# Edits to an antibody Fv against ThiS

The target was the sulfur carrier protein ThiS from Castellaniella.

Target sequence (residues written without a prefix): MNPDDTNPTPNIITVHVNGQPLTVPAGSSLLQVLTHLTAGAEEVDSGRIATALNGQHIARGLRDQTLLTQGDHITTFEPITGG

Starting Fv (heavy chain H:, light chain L:, each numbered sequentially): VH: QVQLVQSGAEVKKPGASVKVSCKAFGYIFTFGNIHWVRQAPGQGLEWVGWINTDLGTTRYAQKFQGRVTMTRDTSISTAYMELSRLRSDDTAVYYCARADFLNPVSLNSWGQGTMVTVSS VL: DIQMTQSPSSVSASVGDRVTIACQASQYSGNNLNWYQQRPGKAPQLLIYKASTLQSGVPSRFSGSGSGTDFTLTINSLQPEDFATYYCQQQRLGLFTFGGGTKLEIK

Backbone model:
Amino acid sequence: MNPDDTNPTPNIITVHVNGQPLTVPAGSSLLQVLTHLTAGAEEVDSGRIATALNGQHIARGLRDQTLLTQGDHITTFEPITGG
Amino acid sequence: QVQLVQSGAEVKKPGASVKVSCKAFGYIFTFGNIHWVRQAPGQGLEWVGWINTDLGTTRYAQKFQGRVTMTRDTSISTAYMELSRLRSDDTAVYYCARADFLNPVSLNSWGQGTMVTVSS
Amino acid sequence: DIQMTQSPSSVSASVGDRVTIACQASQYSGNNLNWYQQRPGKAPQLLIYKASTLQSGVPSRFSGSGSGTDFTLTINSLQPEDFATYYCQQQRLGLFTFGGGTKLEIK
């Protein structure tokens, strides 16, 4: 008996984070996914981590309104710093 | 509805290892990270670490680095914490707790706790 | 590592009183501070998250405030069921830290 058999299956999507598949609830925002993966690490919130969605940079202030869809590719990286 | 059910009490000798399990019910297991928190008798709460149940990545409190290993088996919705080289001050109740996908910075569901006693 | 200082370590109060518990973080946490209630012999329960947001089902007599390094939990009109130990907890850089706890005893 699978311990999950008592739960209805929610609508889910598969996205990729740095090439790794990740299953998340449909309608998730980029911010929700990043916060889930890092337990809210301040690097995500402070702008120390930059993100691209399908090759397009997403500004930190837009993450909460950037909704993900099936097959989206998220890339995270540290911005180049001049010191 | 969300329920975390932990394995039973353990009695161990110093130098041994213990592995505590935490079986999740009532949600999709990968939609919530699992944390481990301990509480020595009469003492406060002490965070041990967490595991991302989807990716299997972990973060541990510095105090436990090198002695703790957290794993999970998604096929049976179960997380594990193994603590090695036990000593008497590891005697505590060990809780698992869930940080769900929507509220990942707080521990919003808790297991019943597992007493681990380390005595010579 | 972040240090969380909780005060007082214990407090004794009467039903109907207003009680305030303080939590001070050694490092800035924004509003990433949570409060838990632990009744004797039970697992902790989330009470307040993000400094001031009540978890579902928590009575409105509980409130949280503060930001940065200084936070408070307030119980207005203390009830007998509020006898418990209260913990603050900070998240910073993916690491979680609990305060030492405040034991609330009802007179």

None of these binders was made or assayed; all structures and binding effects are predictions.

## Candidate 1: H:F31L and L:G94S

H:F31 packed against I12, T23, V24 and P25, while L:G94 grazed T38, A39 and A41. When H:F31L and L:G94S were modeled, the complex was stabilized, and this candidate became the parent. The leucine gave up only I12, the serine hydrogen-bonded to the T38 backbone, and H:N52 gained a hydrogen bond to H36. These bonds may have helped, though neither edit was isolated.

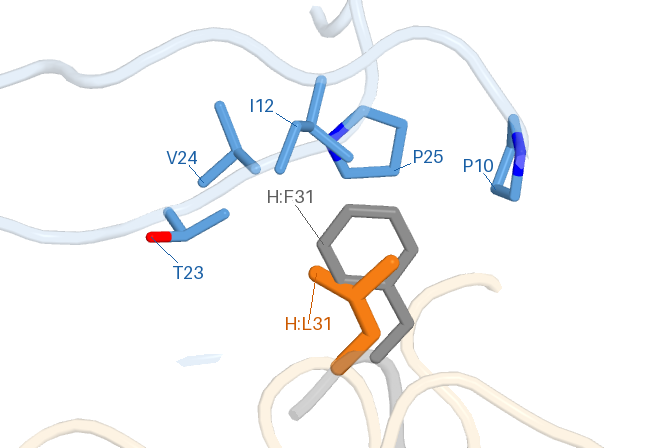
H:F31L near I12 and T23–P25, with the old side chain gray, the new one orange and target residues blue. Here and below, any dashes link polar atoms that lie close in one sampled model; some don't hold up in repeat predictions, and the text doesn't count them.

## Candidate 2: H:D54L and L:S94A

H:D54 lay against L22 and hydrogen-bonded to the T23 backbone, as L:S94 did to that of T38. Where H:D54L and L:S94A were made, predicted affinity slipped. No reliable pose emerged, but neither new side chain can hydrogen-bond, a plausible cause.

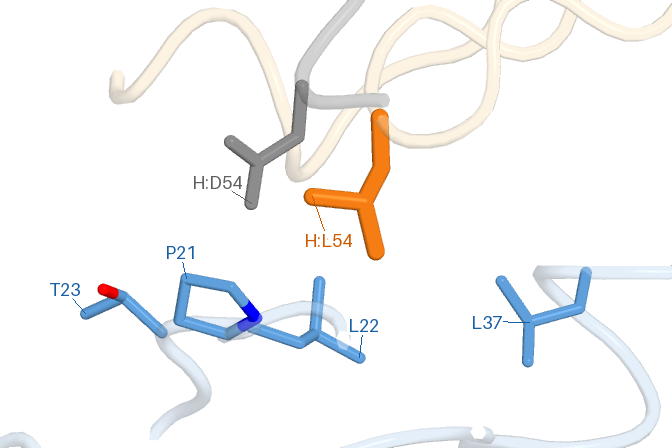
H:D54L beside P21, L22, T23 and L37.

## Candidate 3: H:N33S and H:L55Y

H:N33 hydrogen-bonded to the H36 backbone, and H:L55 rested on L22. Together, H:N33S and H:L55Y were predicted to be strongly unfavorable for binding. The binder's placement was uncertain; serine may have fallen short of H36, or tyrosine may have crowded L22.

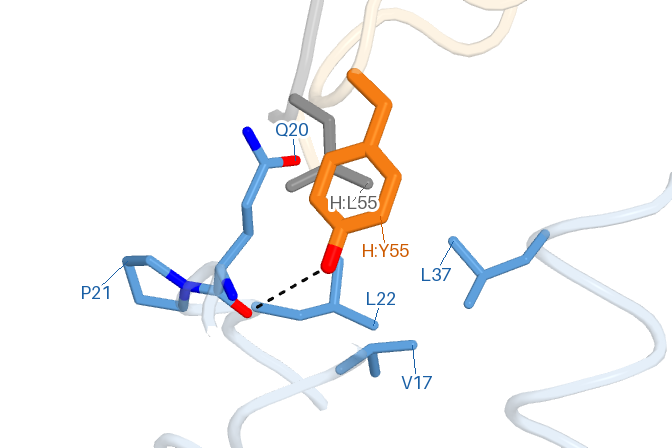
H:L55Y near Q20–L22 and L37.

## Candidate 4: H:N33Y and L:L93H

H:N33 held the H36 backbone, and the L:L93 backbone hydrogen-bonded to D45. The modeled complex bearing H:N33Y and L:L93H was likely looser than the parent's. Tyrosine bonded to the H36 and A39 backbones, but histidine only brushed A41 and D45, and packing elsewhere on T23, H36 and G40 disappeared. Those losses apparently outweighed the gain.

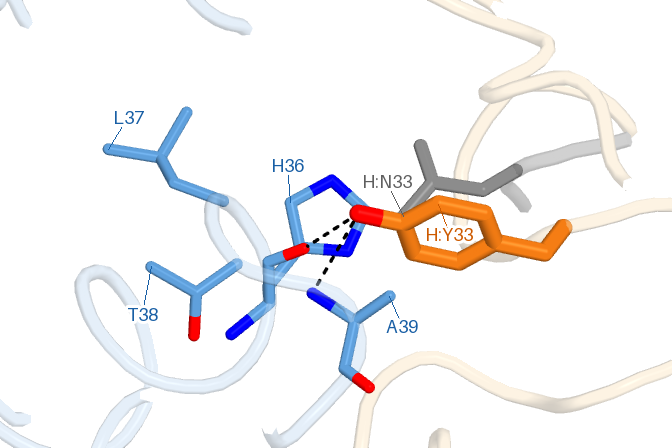
H:N33Y beside H36–A39.

## Candidate 5: H:N33T and L:S94M

H:N33 and L:S94 hydrogen-bonded to the backbones of H36 and T38, respectively. When H:N33T and L:S94M were modeled, the complex was greatly destabilized. The geometry was unresolved, but methionine cannot replace serine's hydroxyl, and branched threonine may have missed H36.

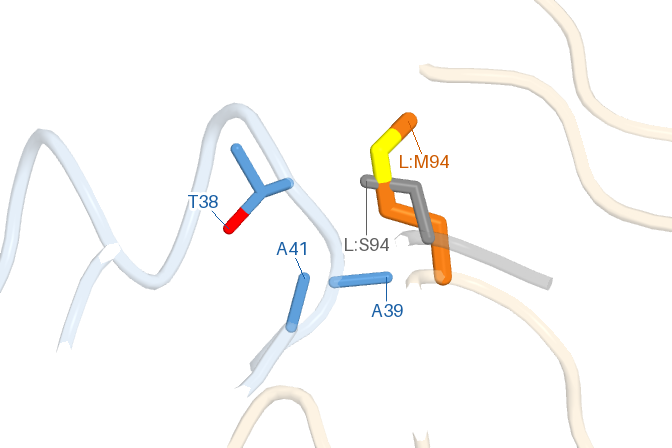
L:S94M near T38, A39 and A41.

## Candidate 6: L:L93Q

L:L93, in CDR-L3, hydrogen-bonded to D45 through its backbone. With L:L93Q, predicted affinity climbed sharply, and the edit was carried forward. The contacts were unchanged and did not explain the gain. A flexible, polar side chain may suit the surroundings of acidic D45 better than leucine.

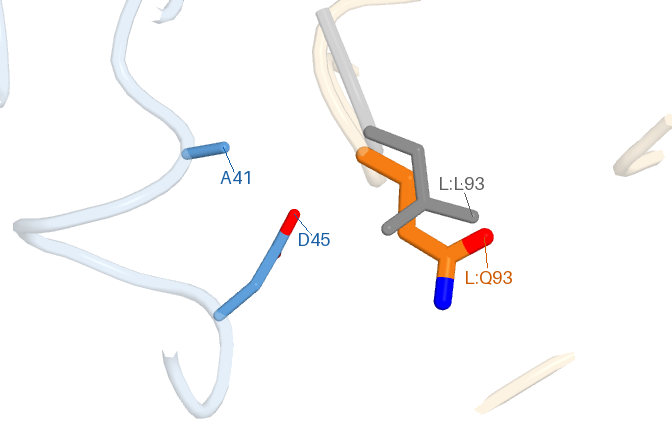
L:L93Q beside A41 and D45.

## Candidate 7: H:T30Y

H:T30, in CDR-H1, made only glancing contact with T23 and H36. H:T30Y was computed to be unfavorable for binding. The ring packed against I12 and T23 with nothing lost elsewhere, so the contacts left the decline unexplained.

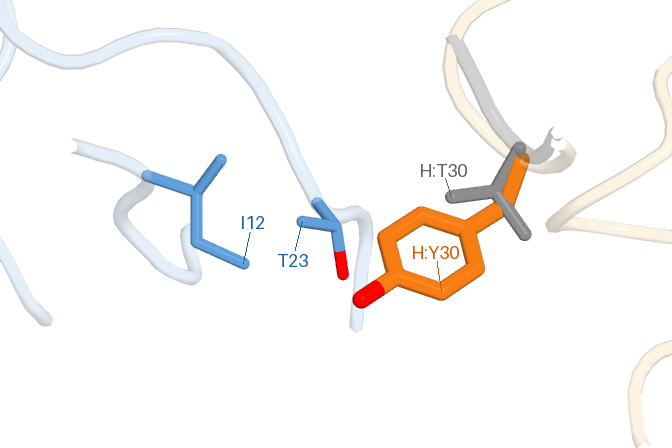
H:T30Y beside I12 and T23.

## Candidate 8: H:N52M

H:N52, in CDR-H2, lightly touched H36 and L37 in this parent. The complex bearing H:N52M was predicted to be much looser. Methionine packed against L37, but H:N33 lost its bond to the H36 backbone, H:W50 left T38 and H:L31 left T23. The longer, nonpolar side chain probably disturbed its neighbors.

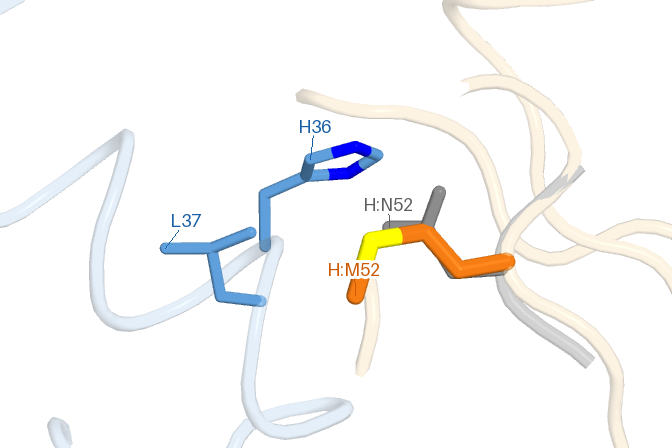
H:N52M beside H36 and L37.

## Candidate 9: L:Q91D

L:Q91, in CDR-L3, lay across A39, G40 and A41. Modeling L:Q91D destabilized the complex substantially. Aspartate scarcely reached G40, and the binder shifted, gaining a salt bridge from H:R59 to E43 but losing CDR-H3 packing on A39 and G40. A short, charged side chain seemed a poor cover for this uncharged stretch.

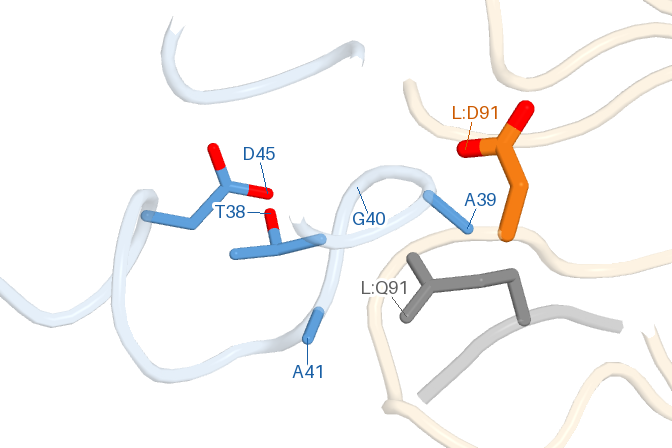
L:Q91D near T38–A41 and D45.

## Candidate 10: H:P104T and H:V105T

In CDR-H3, H:P104 sat against T35, H36 and A39, and H:V105 against G40. H:P104T with H:V105T was predicted to be highly unfavorable for binding. The packing persisted and H:T104 added a hydrogen bond to the G40 backbone, so contacts offered no explanation. Losing proline's rigidity or burying hydroxyls may have been costly.

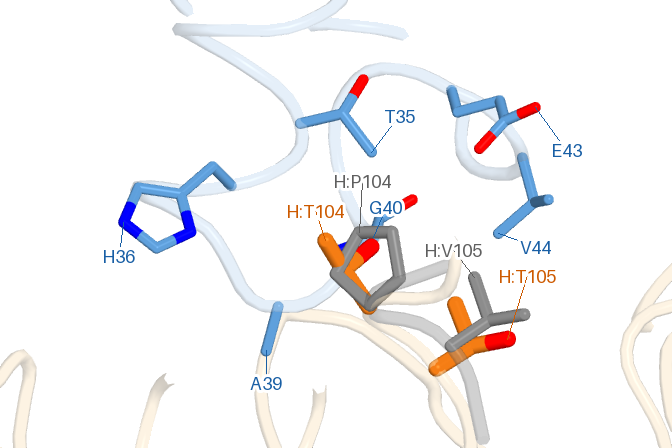
H:P104T and H:V105T near T35, H36, A39 and G40.

## Candidate 11: L:F96H

L:F96, in CDR-L3, just reached A39. Where L:F96H was made, predicted affinity fell steeply. Histidine touched A39 just as lightly, but H:P104 and L:Q91 came away from A39, and L:N32 from V44. The nonpolar phenyl ring may have supported the surrounding loops.

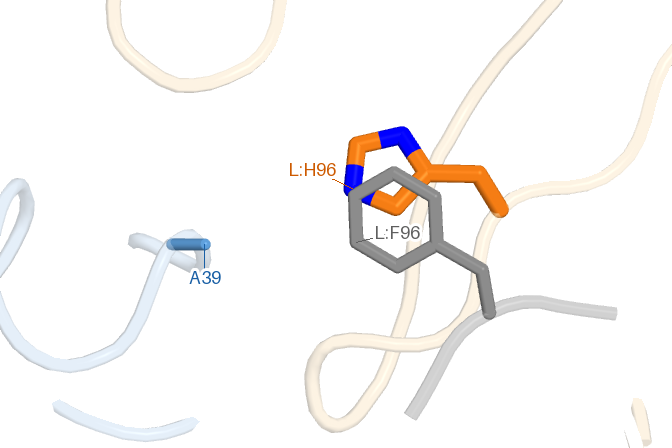
L:F96H beside A39.

## Candidate 12: H:I28T and H:L102Y

H:I28 in CDR-H1 rested on P10, and H:L102 in CDR-H3 grazed Q32. The modeled complex bearing H:I28T and H:L102Y was likely tighter than the parent's, and both edits were kept. In a shifted pose, H:T28 formed a backbone-to-backbone hydrogen bond with P8, and H:Y102 packed against T6 and P25. H:Y27 also met P8, H:T30 bonded to T23, and H:L31 traded T23 for P10. Broader engagement of the target's N-terminal loop plausibly explained the pair's gain.

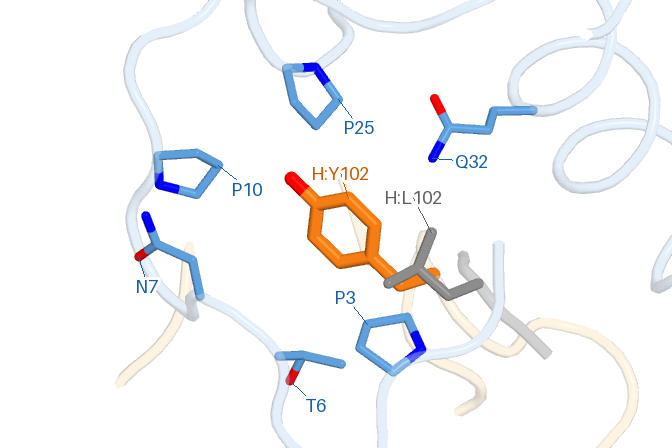
H:L102Y near T6, P10, P25 and Q32.

## Candidate 13: H:L31Y and H:Y102R

H:L31 contacted P10, V24 and P25, and H:Y102 contacted T6 and P25. When H:L31Y and H:Y102R were modeled, the complex was severely destabilized. H:Y31 exchanged P10 for I12, and arginine found no lasting partner. H:Y27 and H:T28 released P8, and H:T30 lost its T23 bond. Undoing the N-terminal contacts was a likely cause.

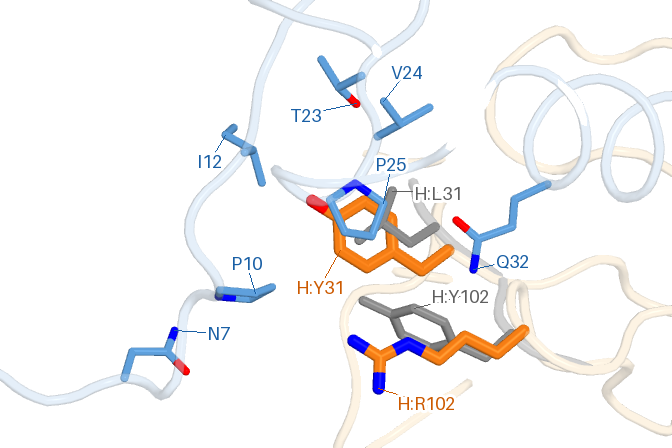
H:L31Y and H:Y102R near P10, I12, V24 and P25.

## Candidate 14: H:V105A and L:Y49R

H:V105 packed against G40, and the framework residue L:Y49 against N2. With H:V105A and L:Y49R, predicted affinity climbed, making this the parent. Alanine only skimmed A39 and G40, arginine had no stable target contact, and L:Q91 lost a hydrogen bond to the G40 backbone. The contacts did not account for the improvement, and neither edit could be credited alone.

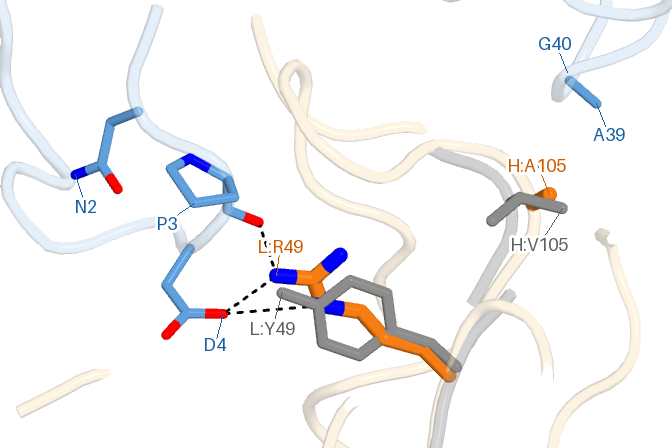
L:Y49R and H:V105A with N2–D4, A39 and G40.

## Candidate 15: H:W50V and H:D54F

In CDR-H2, H:W50 touched A39, while H:D54 lay on L22 and hydrogen-bonded to the backbone and side chain of T23. H:W50V with H:D54F was computed to be very unfavorable for binding. Valine retained A39 and phenylalanine covered Q20, P21, L22 and L37, but the binder shifted, and CDR-H1 lost P8 and P10. New hydrogen bonds to H36 apparently could not repay this or the loss of aspartate's bonds.

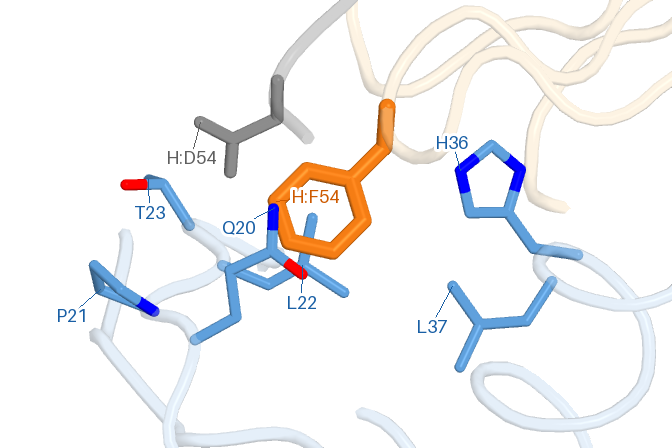
H:D54F near Q20–T23, H36 and L37.

## Candidate 16: H:D54I and H:F101Y

H:D54 engaged L22 and T23, and H:F101 in CDR-H3 nestled among V24, P25, S28, Q32, V33 and H36. The complex bearing H:D54I and H:F101Y was predicted to be looser than the parent's. Isoleucine touched L22 and T23 without hydrogen bonds, while H:Y101 bonded to S28 and, through its backbone, Q32, but left V33. Either loss could have been responsible.

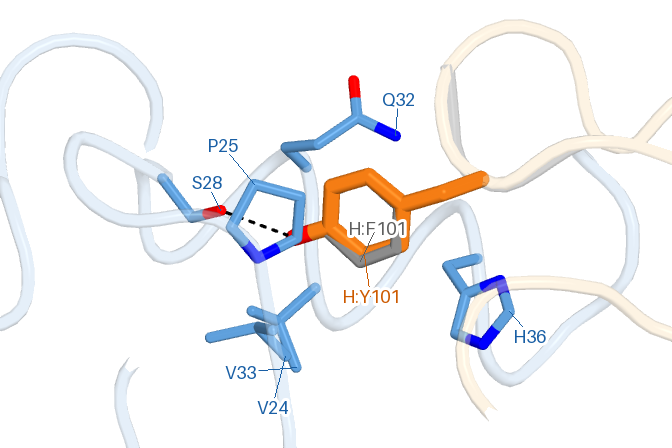
H:F101Y among V24, P25, S28, Q32, V33 and H36.

## The final design

Candidate 14 was the best overall, with much stronger predicted binding than the start and a confidently modeled interface. It carried H:I28T, H:F31L, H:L102Y, H:V105A, L:Y49R, L:L93Q and L:G94S.

Final sequence: VH: QVQLVQSGAEVKKPGASVKVSCKAFGYTFTLGNIHWVRQAPGQGLEWVGWINTDLGTTRYAQKFQGRVTMTRDTSISTAYMELSRLRSDDTAVYYCARADFYNPASLNSWGQGTMVTVSS VL: DIQMTQSPSSVSASVGDRVTIACQASQYSGNNLNWYQQRPGKAPQLLIRKASTLQSGVPSRFSGSGSGTDFTLTINSLQPEDFATYYCQQQRQSLFTFGGGTKLEIK

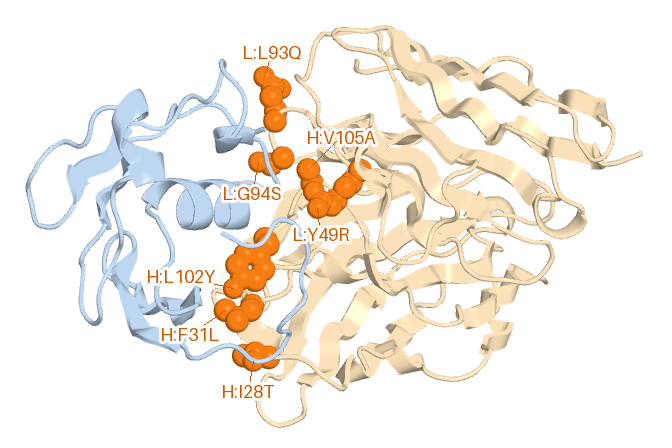
The final complex, with the target pale blue, the binder pale orange and side chains that differ from the start as orange spheres.

## What ThiS wants from a binder

The predictions favored a nonpolar center: H:F101 between the V24–P25 strand and the Q32–H36 helix, leucine at H:31 and tyrosine at H:102 around P25, and proline at H:104 against the helix. Small polar side chains flanked it, with H:N33, H:D54 and L:S94 bonding to the target backbone at H36, T23 and T38, while CDR-H1 reached P8 and P10. These preferences came from paired edits, so individual contributions remained uncertain.

Single edits gave firmer evidence, favoring glutamine at L:93 near D45 and at L:91 over A39–A41, asparagine at H:52, and phenylalanine at L:96. The last two mattered despite little direct contact.

The predictions argued against replacing the backbone-binding side chains with hydrophobic ones, putting tyrosine at H:30, or placing aspartate at L:91. Added packing was not enough to improve predicted binding, especially where it displaced existing hydrogen bonds.